# Interface mutations in a minibinder against a helix-hairpin-helix protein

The starting design was an 83-residue helical minibinder that rested mainly through its third and fourth helices on a bacterial helix-hairpin-helix domain-containing protein. Nothing was measured in a laboratory: every structure and every effect on binding was a computed prediction.

Target sequence: MKLSVVAPSDKHLAIRDFQRIPGVGRQIAEDLWALGYRSVEELRGQDPDSMYEKLCDQSHVIIDRCMLYVFRCAVYFASNSRHDPELLKWWRWKDRQKAANE

Starting design: SSEKEEMQAIARRILEIAPAELERELGPGAGQAEVDVSEDELYYILFEYRNALKGLISAGKIEDEEKRAQIKFYIEQIEELFR

Computed backbone of the complex, before any changes:
Amino acid sequence: MKLSVVAPSDKHLAIRDFQRIPGVGRQIAEDLWALGYRSVEELRGQDPDSMYEKLCDQSHVIIDRCMLYVFRCAVYFASNSRHDPELLKWWRWKDRQKAANE
Amino acid sequence: SSEKEEMQAIARRILEIAPAELERELGPGAGQAEVDVSEDELYYILFEYRNALKGLISAGKIEDEEKRAQIKFYIEQIEELFR
Repeated sequence: MKLSVVAPSDKHLAIRDFQRIPGVGRQIAEDLWALGYRSVEELRGQDPDSMYEKLCDQSHVIIDRCMLYVFRCAVYFASNSRHDPELLKWWRWKDRQKAANE
Repeated sequence: SSEKEEMQAIARRILEIAPAELERELGPGAGQAEVDVSEDELYYILFEYRNALKGLISAGKIEDEEKRAQIKFYIEQIEELFR
């Protein structure tokens, strides 16, 4: 039996689950909820750029890029069972990693 | 490092300007936090400060116009530093 569907009354459980992610406090956990996510596991394989763009669209503003770095870290956290400690530092996910990936 | 010292200076100024607001949003003791800590810890602290205070401003909960302007200045400094 899968408990993947979280009732609205379970929002507090989802918010606490999101806060396991390095750099995700209460405010960012609320952003993940607003994006439609209900658990850390649901971030697995998601696209951080799409998450950032959707949040900007919902807010009707261009959100500071550090939120994109946090989303990159969050997807990494959710997508791996073991983690490189340096990649749990959200500020390591700045755009300069594009040059390293080329 | 000079970046660590800059982060500490910003954190100290925010603690001087908005200790009650930080305690309201981040919990007891947040308005009296120690910031002579590691550079990694300062990244987390400043990001929490930025998020908490930016949220209060957008919700209209910082009514003093001068205080709000001071807070906005340091939010911008944090965002510029992290960019």

On binder helix 3, Y43 and Y44 lay against target W90 and W91, F47 met a hydrophobic patch around target W90, and D40 paired with target K89. On helix 4, F82 also touched target W90, while E79 and the terminal R83 met target D64. E25, on helix 2, formed a salt bridge with target R26. Each candidate was made from, and compared with, the best design so far, called the baseline.

## The aromatic contacts and the C-terminus

F82I put a branched aliphatic side chain in place of the helix 4 ring that touched target W90. With this mutation, predicted affinity fell. The candidate could not be placed reliably, but a flat ring plausibly suited the tryptophan better.

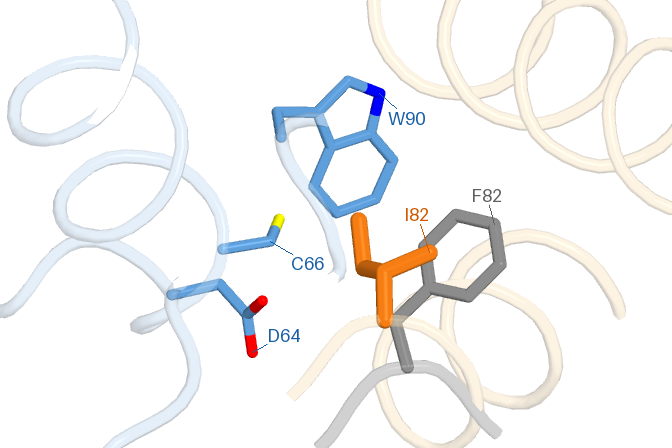
F82I overlaid on the baseline pose, with the old side chain gray, the new one orange, and target D64, C66 and W90 blue. Dashes in these pictures mark polar contacts in a single prediction; a bond that most other predictions lack is treated as absent in the text.

Y43F removed the hydroxyl from a tyrosine lying against target W90 and W91. It made modelled binding weaker. No dependable pose emerged, though the loss suggested that the hydroxyl contributed something beyond the ring.

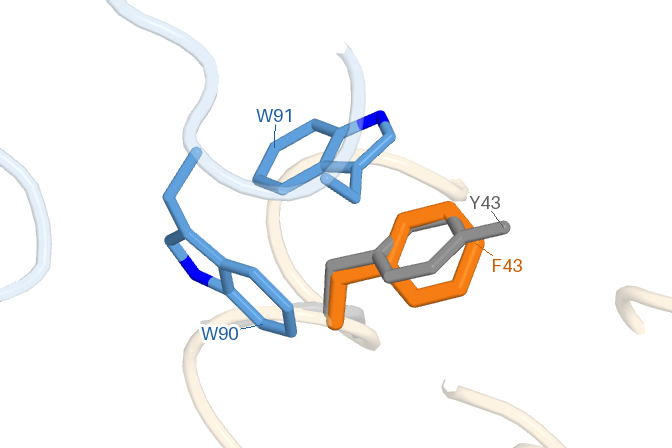
Y43F overlaid on the baseline pose, beside target W90 and W91.

R83Q neutralized the terminal residue, which had formed a salt bridge with target D64. The complex was predicted to be about as tight as the baseline. Q83 only grazed target D64, R65, Y69 and K94, but binder R50 took over the bridge, probably compensating. R83 was retained.

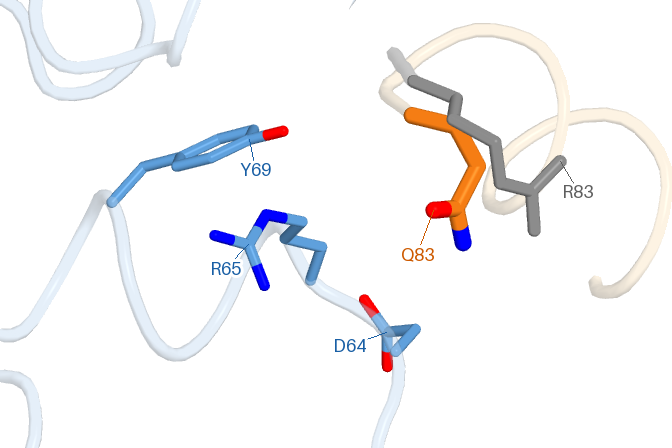
R83Q with target D64, R65 and Y69.

Y44F removed the hydroxyl from a tyrosine that hydrogen-bonded to the target L88 backbone and touched target W90 and W91. With it included, the binder was expected to outbind the baseline by a wide margin, and it became the new baseline. F44 kept both tryptophans and reached target P22 and G23, while binder N51 met target Q27 and binder R83 lost its bridge. Giving up the hydrogen bond may have let helix 3 settle more favorably.

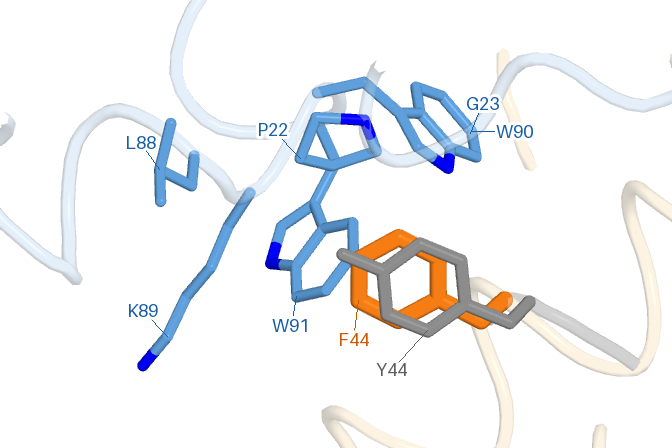
Y44F with target P22, G23, L88, K89, W90 and W91.

R83Q was repeated on this baseline, where the arginine merely brushed target Y69 and K94. When assessed computationally, it performed like the baseline and was not kept. Q83 made a backbone hydrogen bond with target K94, and binder R50 again paired with target D64, suggesting that the terminal charge was dispensable.

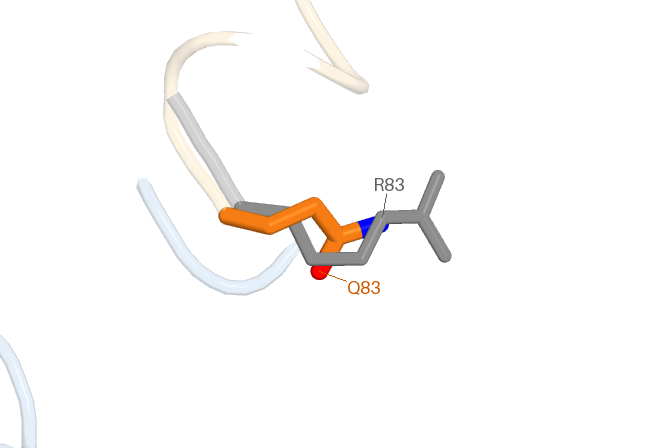
R83Q, with no target residue close enough to draw.

## Side chains along helices 3 and 4

Y43L exchanged the ring against target W90 and W91 for a smaller aliphatic group. Through this change, predicted affinity fell sharply. The binder's position became uncertain, perhaps because leucine could not supply the same broad surface.

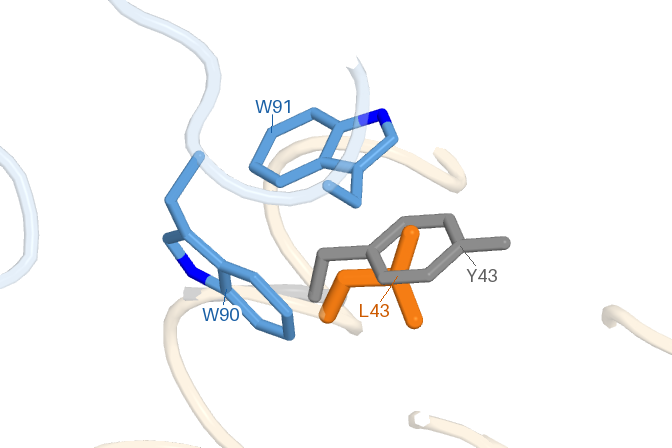
Y43L overlaid on the baseline pose, near target W90 and W91.

L81V shortened a helix 4 residue that had no consistent target contact. It made computed binding much weaker. V81 likewise stayed clear, but binder Y43 lost target W90, and binder F44 lost target P22 and G23. Binder D40 gained bonds to target W91 and R92, and binder F82 reached target C66. The effect was probably indirect, a shift that cost more than it returned.

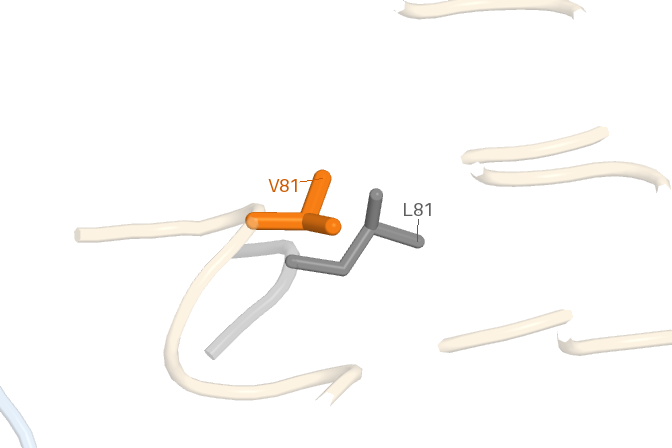
L81V, with no target residue within drawing range.

E79H removed a negative charge that sat against the similarly charged target D64. The modelled complex held about as tightly as the baseline, so E79 stayed. H79 only skimmed the aspartate, binder R50 bridged to it, and binder N51 left target Q27. Gains and losses may have cancelled.

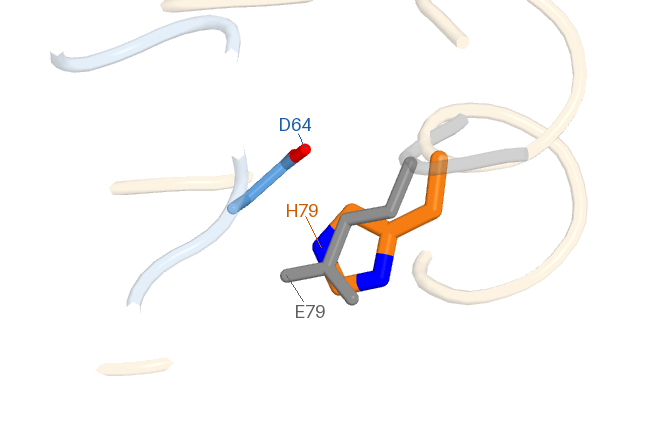
E79H beside target D64.

N51H enlarged the helix 3 residue resting on target Q27. With histidine there, the binder was expected to fall far short of the baseline. No reliable pose showed why, although the ring may have fitted poorly in the amide's place.

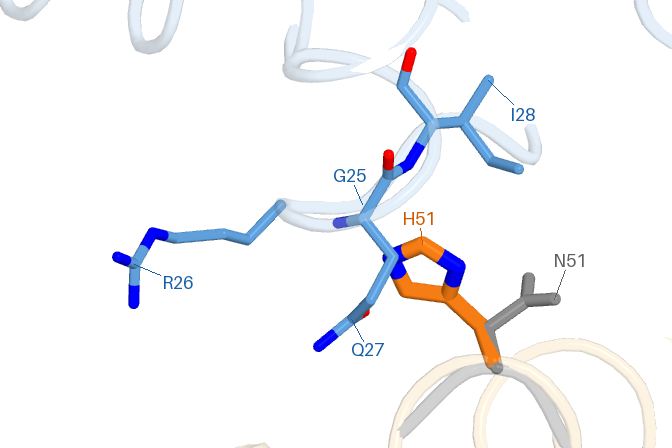
N51H overlaid on the baseline pose, with target G25, R26, Q27 and I28.

N51G removed that same side chain from beside target Q27. On assessment, predicted binding was far below the baseline. G51 made no lasting contact, binder Y43 lost target W90, and binder F44 lost target P22 and G23, although binder D40 gained bonds to target W91 and R92. Glycine may have both removed a support and loosened the helix.

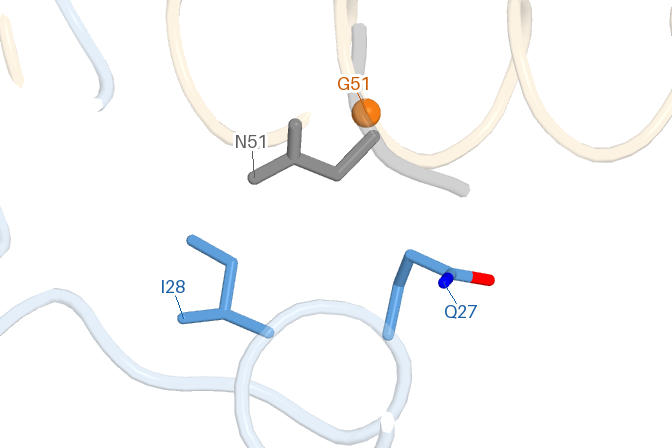
N51G with target Q27 and I28.

F82Y added a hydroxyl to the ring on target W90. With this addition, predicted affinity dropped steeply, and no trustworthy placement remained. Together with F82I, the result suggested a site suited to the shape and nonpolar tip of phenylalanine.

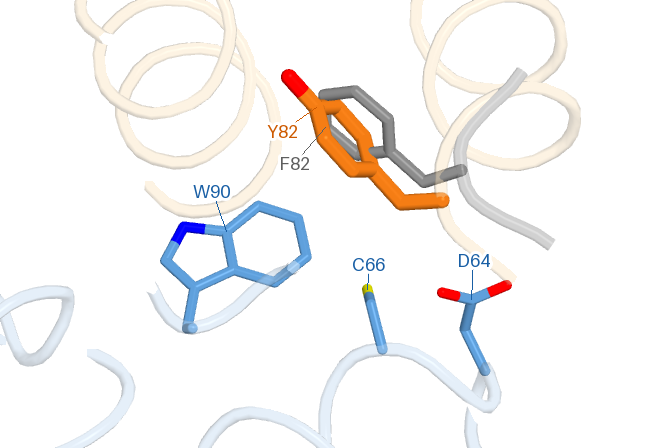
F82Y overlaid on the baseline pose, with target D64, C66 and W90.

E79G deleted the acidic side chain touching target D64. It made modelled binding much weaker and left the pose unresolved. Removing the repulsion was apparently insufficient when side-chain packing and helix stability were also put at risk.

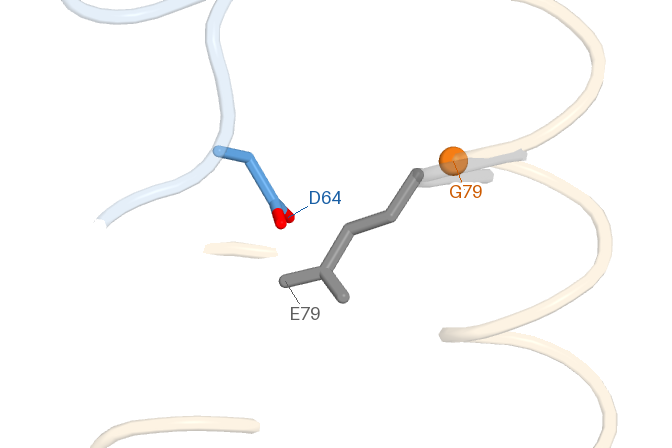
E79G beside target D64.

## Around target W91 and D64

F44E put a carboxylate in place of the ring contacting target P22, G23, W90 and W91. The complex was predicted to be tighter, and this candidate became the baseline. E44 touched only target W91. Binder D40 gained a hydrogen bond to target W91 and a salt bridge with target R92, binder F82 reached target C66, and binder N51 left target Q27. An acid may have suited the region around target K89 and R92. The new D40 and F82 contacts were not a full explanation, since they had also appeared with L81V.

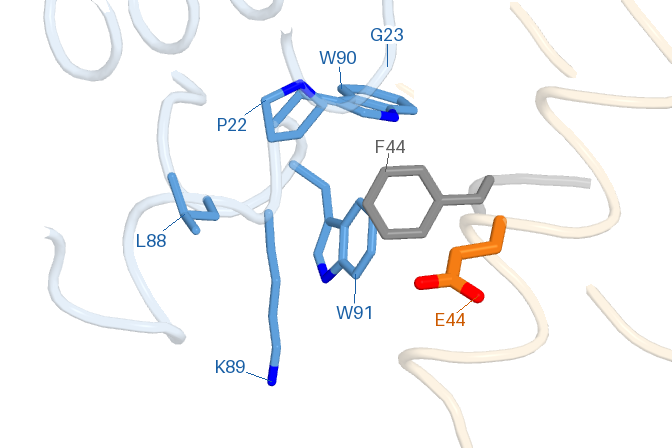
F44E with target P22, G23, L88, K89, W90 and W91.

E79H was repeated with E44 present, again replacing the glutamate against target D64. With histidine included, the binder was now expected to outbind the baseline, and the mutation was carried forward. H79 remained packed against the aspartate, which likely relieved the repulsion without sacrificing contact.

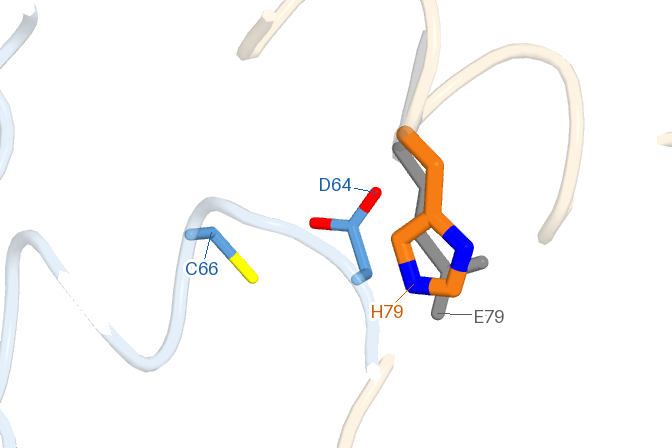
E79H with target D64 and C66.

## The surface around target W90

Y43L was revisited on this baseline, where the tyrosine still lay against target W90 and W91. Assessed computationally, the candidate greatly underperformed the baseline. It again lacked a dependable pose, consistent with a continued need for the ring.

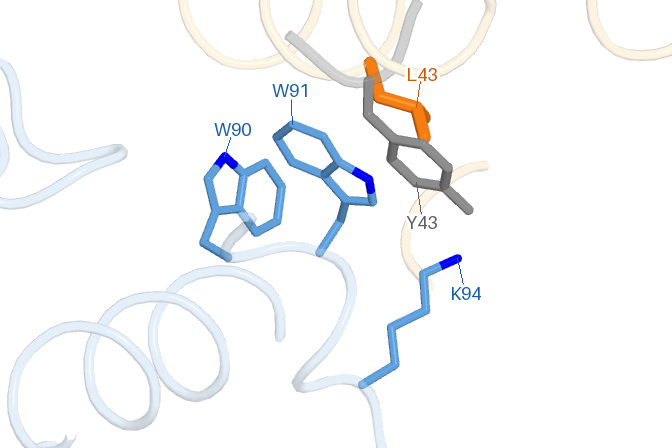
Y43L with target W90, W91 and K94.

F47I replaced the helix 3 ring nestled among target G23, I28, V70 and W90. Through this mutation, predicted affinity fell greatly. The binder could not be positioned with confidence, and hydrophobicity alone seemed insufficient at this site.

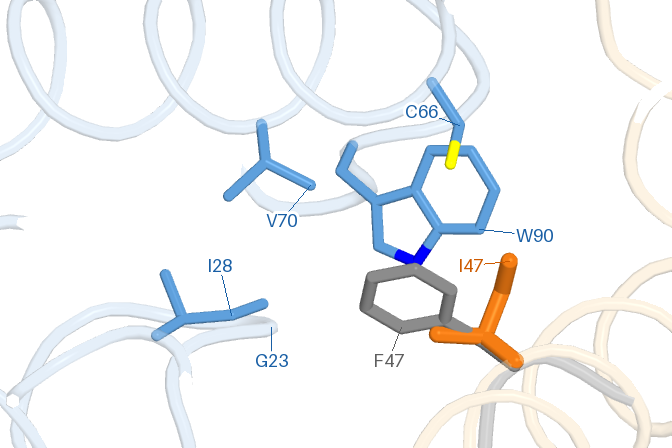
F47I overlaid on the baseline pose, with target G23, I28, C66, V70 and W90.

F47R introduced a long, charged side chain at the same hydrophobic patch. It made computed binding far weaker. No reliable arrangement was found, plausibly because burying a charge among nonpolar groups is costly.

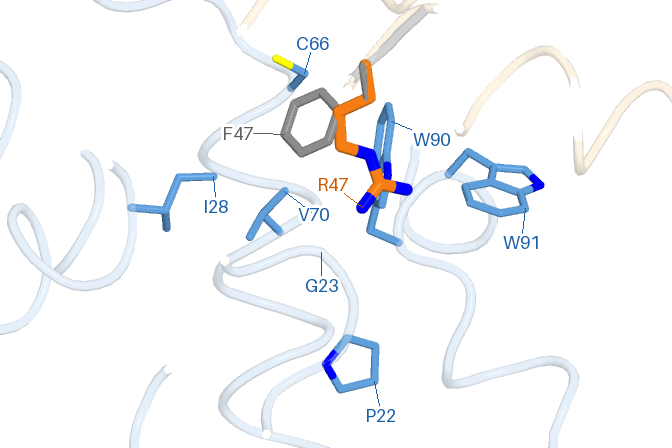
F47R overlaid on the baseline pose, with target residues including I28, V70 and W90.

L81V was repeated with E44 and H79 present, where the leucine lightly touched target K94. The modelled complex was tighter than the baseline, and the mutation was kept. V81 still only grazed that lysine, but binder Y43 now packed against it. The smaller residue may have allowed a closer fit in this background, though the contacts did not fully explain the reversal.

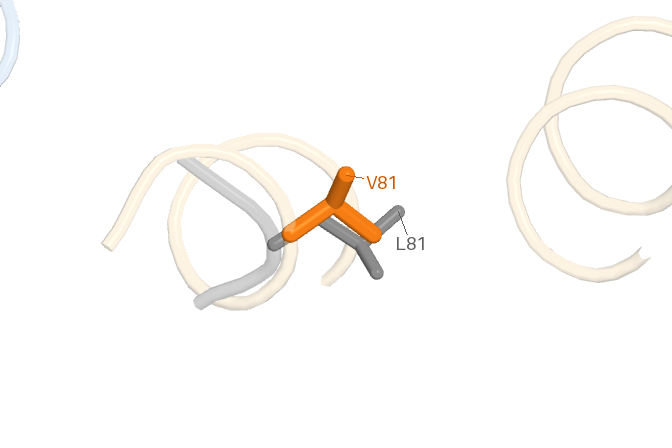
L81V, with no target residue near enough to show.

F47V placed a small branched residue where the ring met target G23, I28, V70 and W90. With valine present, the binder was expected to trail the baseline by a wide margin. Its placement was uncertain, and valine, like isoleucine, probably could not fill the ring's space.

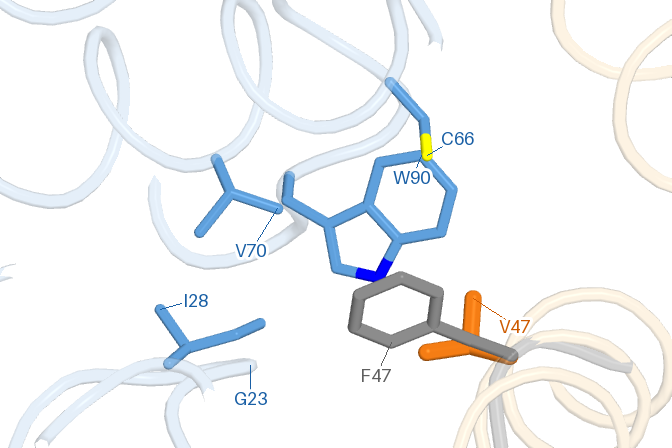
F47V overlaid on the baseline pose, with target G23, I28, C66, V70 and W90.

## The whole interface

The best design differed from the start by Y44E, E79H and L81V. It was predicted to bind far better, with a confidently modelled interface.

Final design: SSEKEEMQAIARRILEIAPAELERELGPGAGQAEVDVSEDELYEILFEYRNALKGLISAGKIEDEEKRAQIKFYIEQIHEVFR

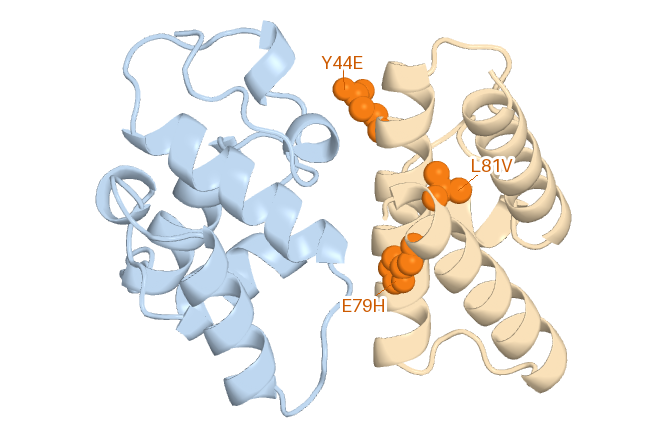
The final complex, with the target pale blue, the binder pale orange and side chains differing from the start as orange spheres.

The predictions favored a binder built around aromatic side chains: F47 in the patch formed by target G23, I28, V70 and W90, F82 against target C66 and W90, and Y43 against target W91 and K94, with a hydrogen bond to the lysine. Around these, they favored complementary polar residues. Binder D40 paired with target K89 and R92, binder E44 lay on target W91, and binder H79 touched target D64 without a like charge.

The predictions disfavored aliphatic replacements for those rings, arginine at binder position 47, removing the hydroxyl at 43 or adding one at 82, glycine at 51 or 79, and histidine at 51. Position 83 tolerated glutamine. H79 and V81 were favored only after other positions had changed, so their value appeared to depend on the surrounding design.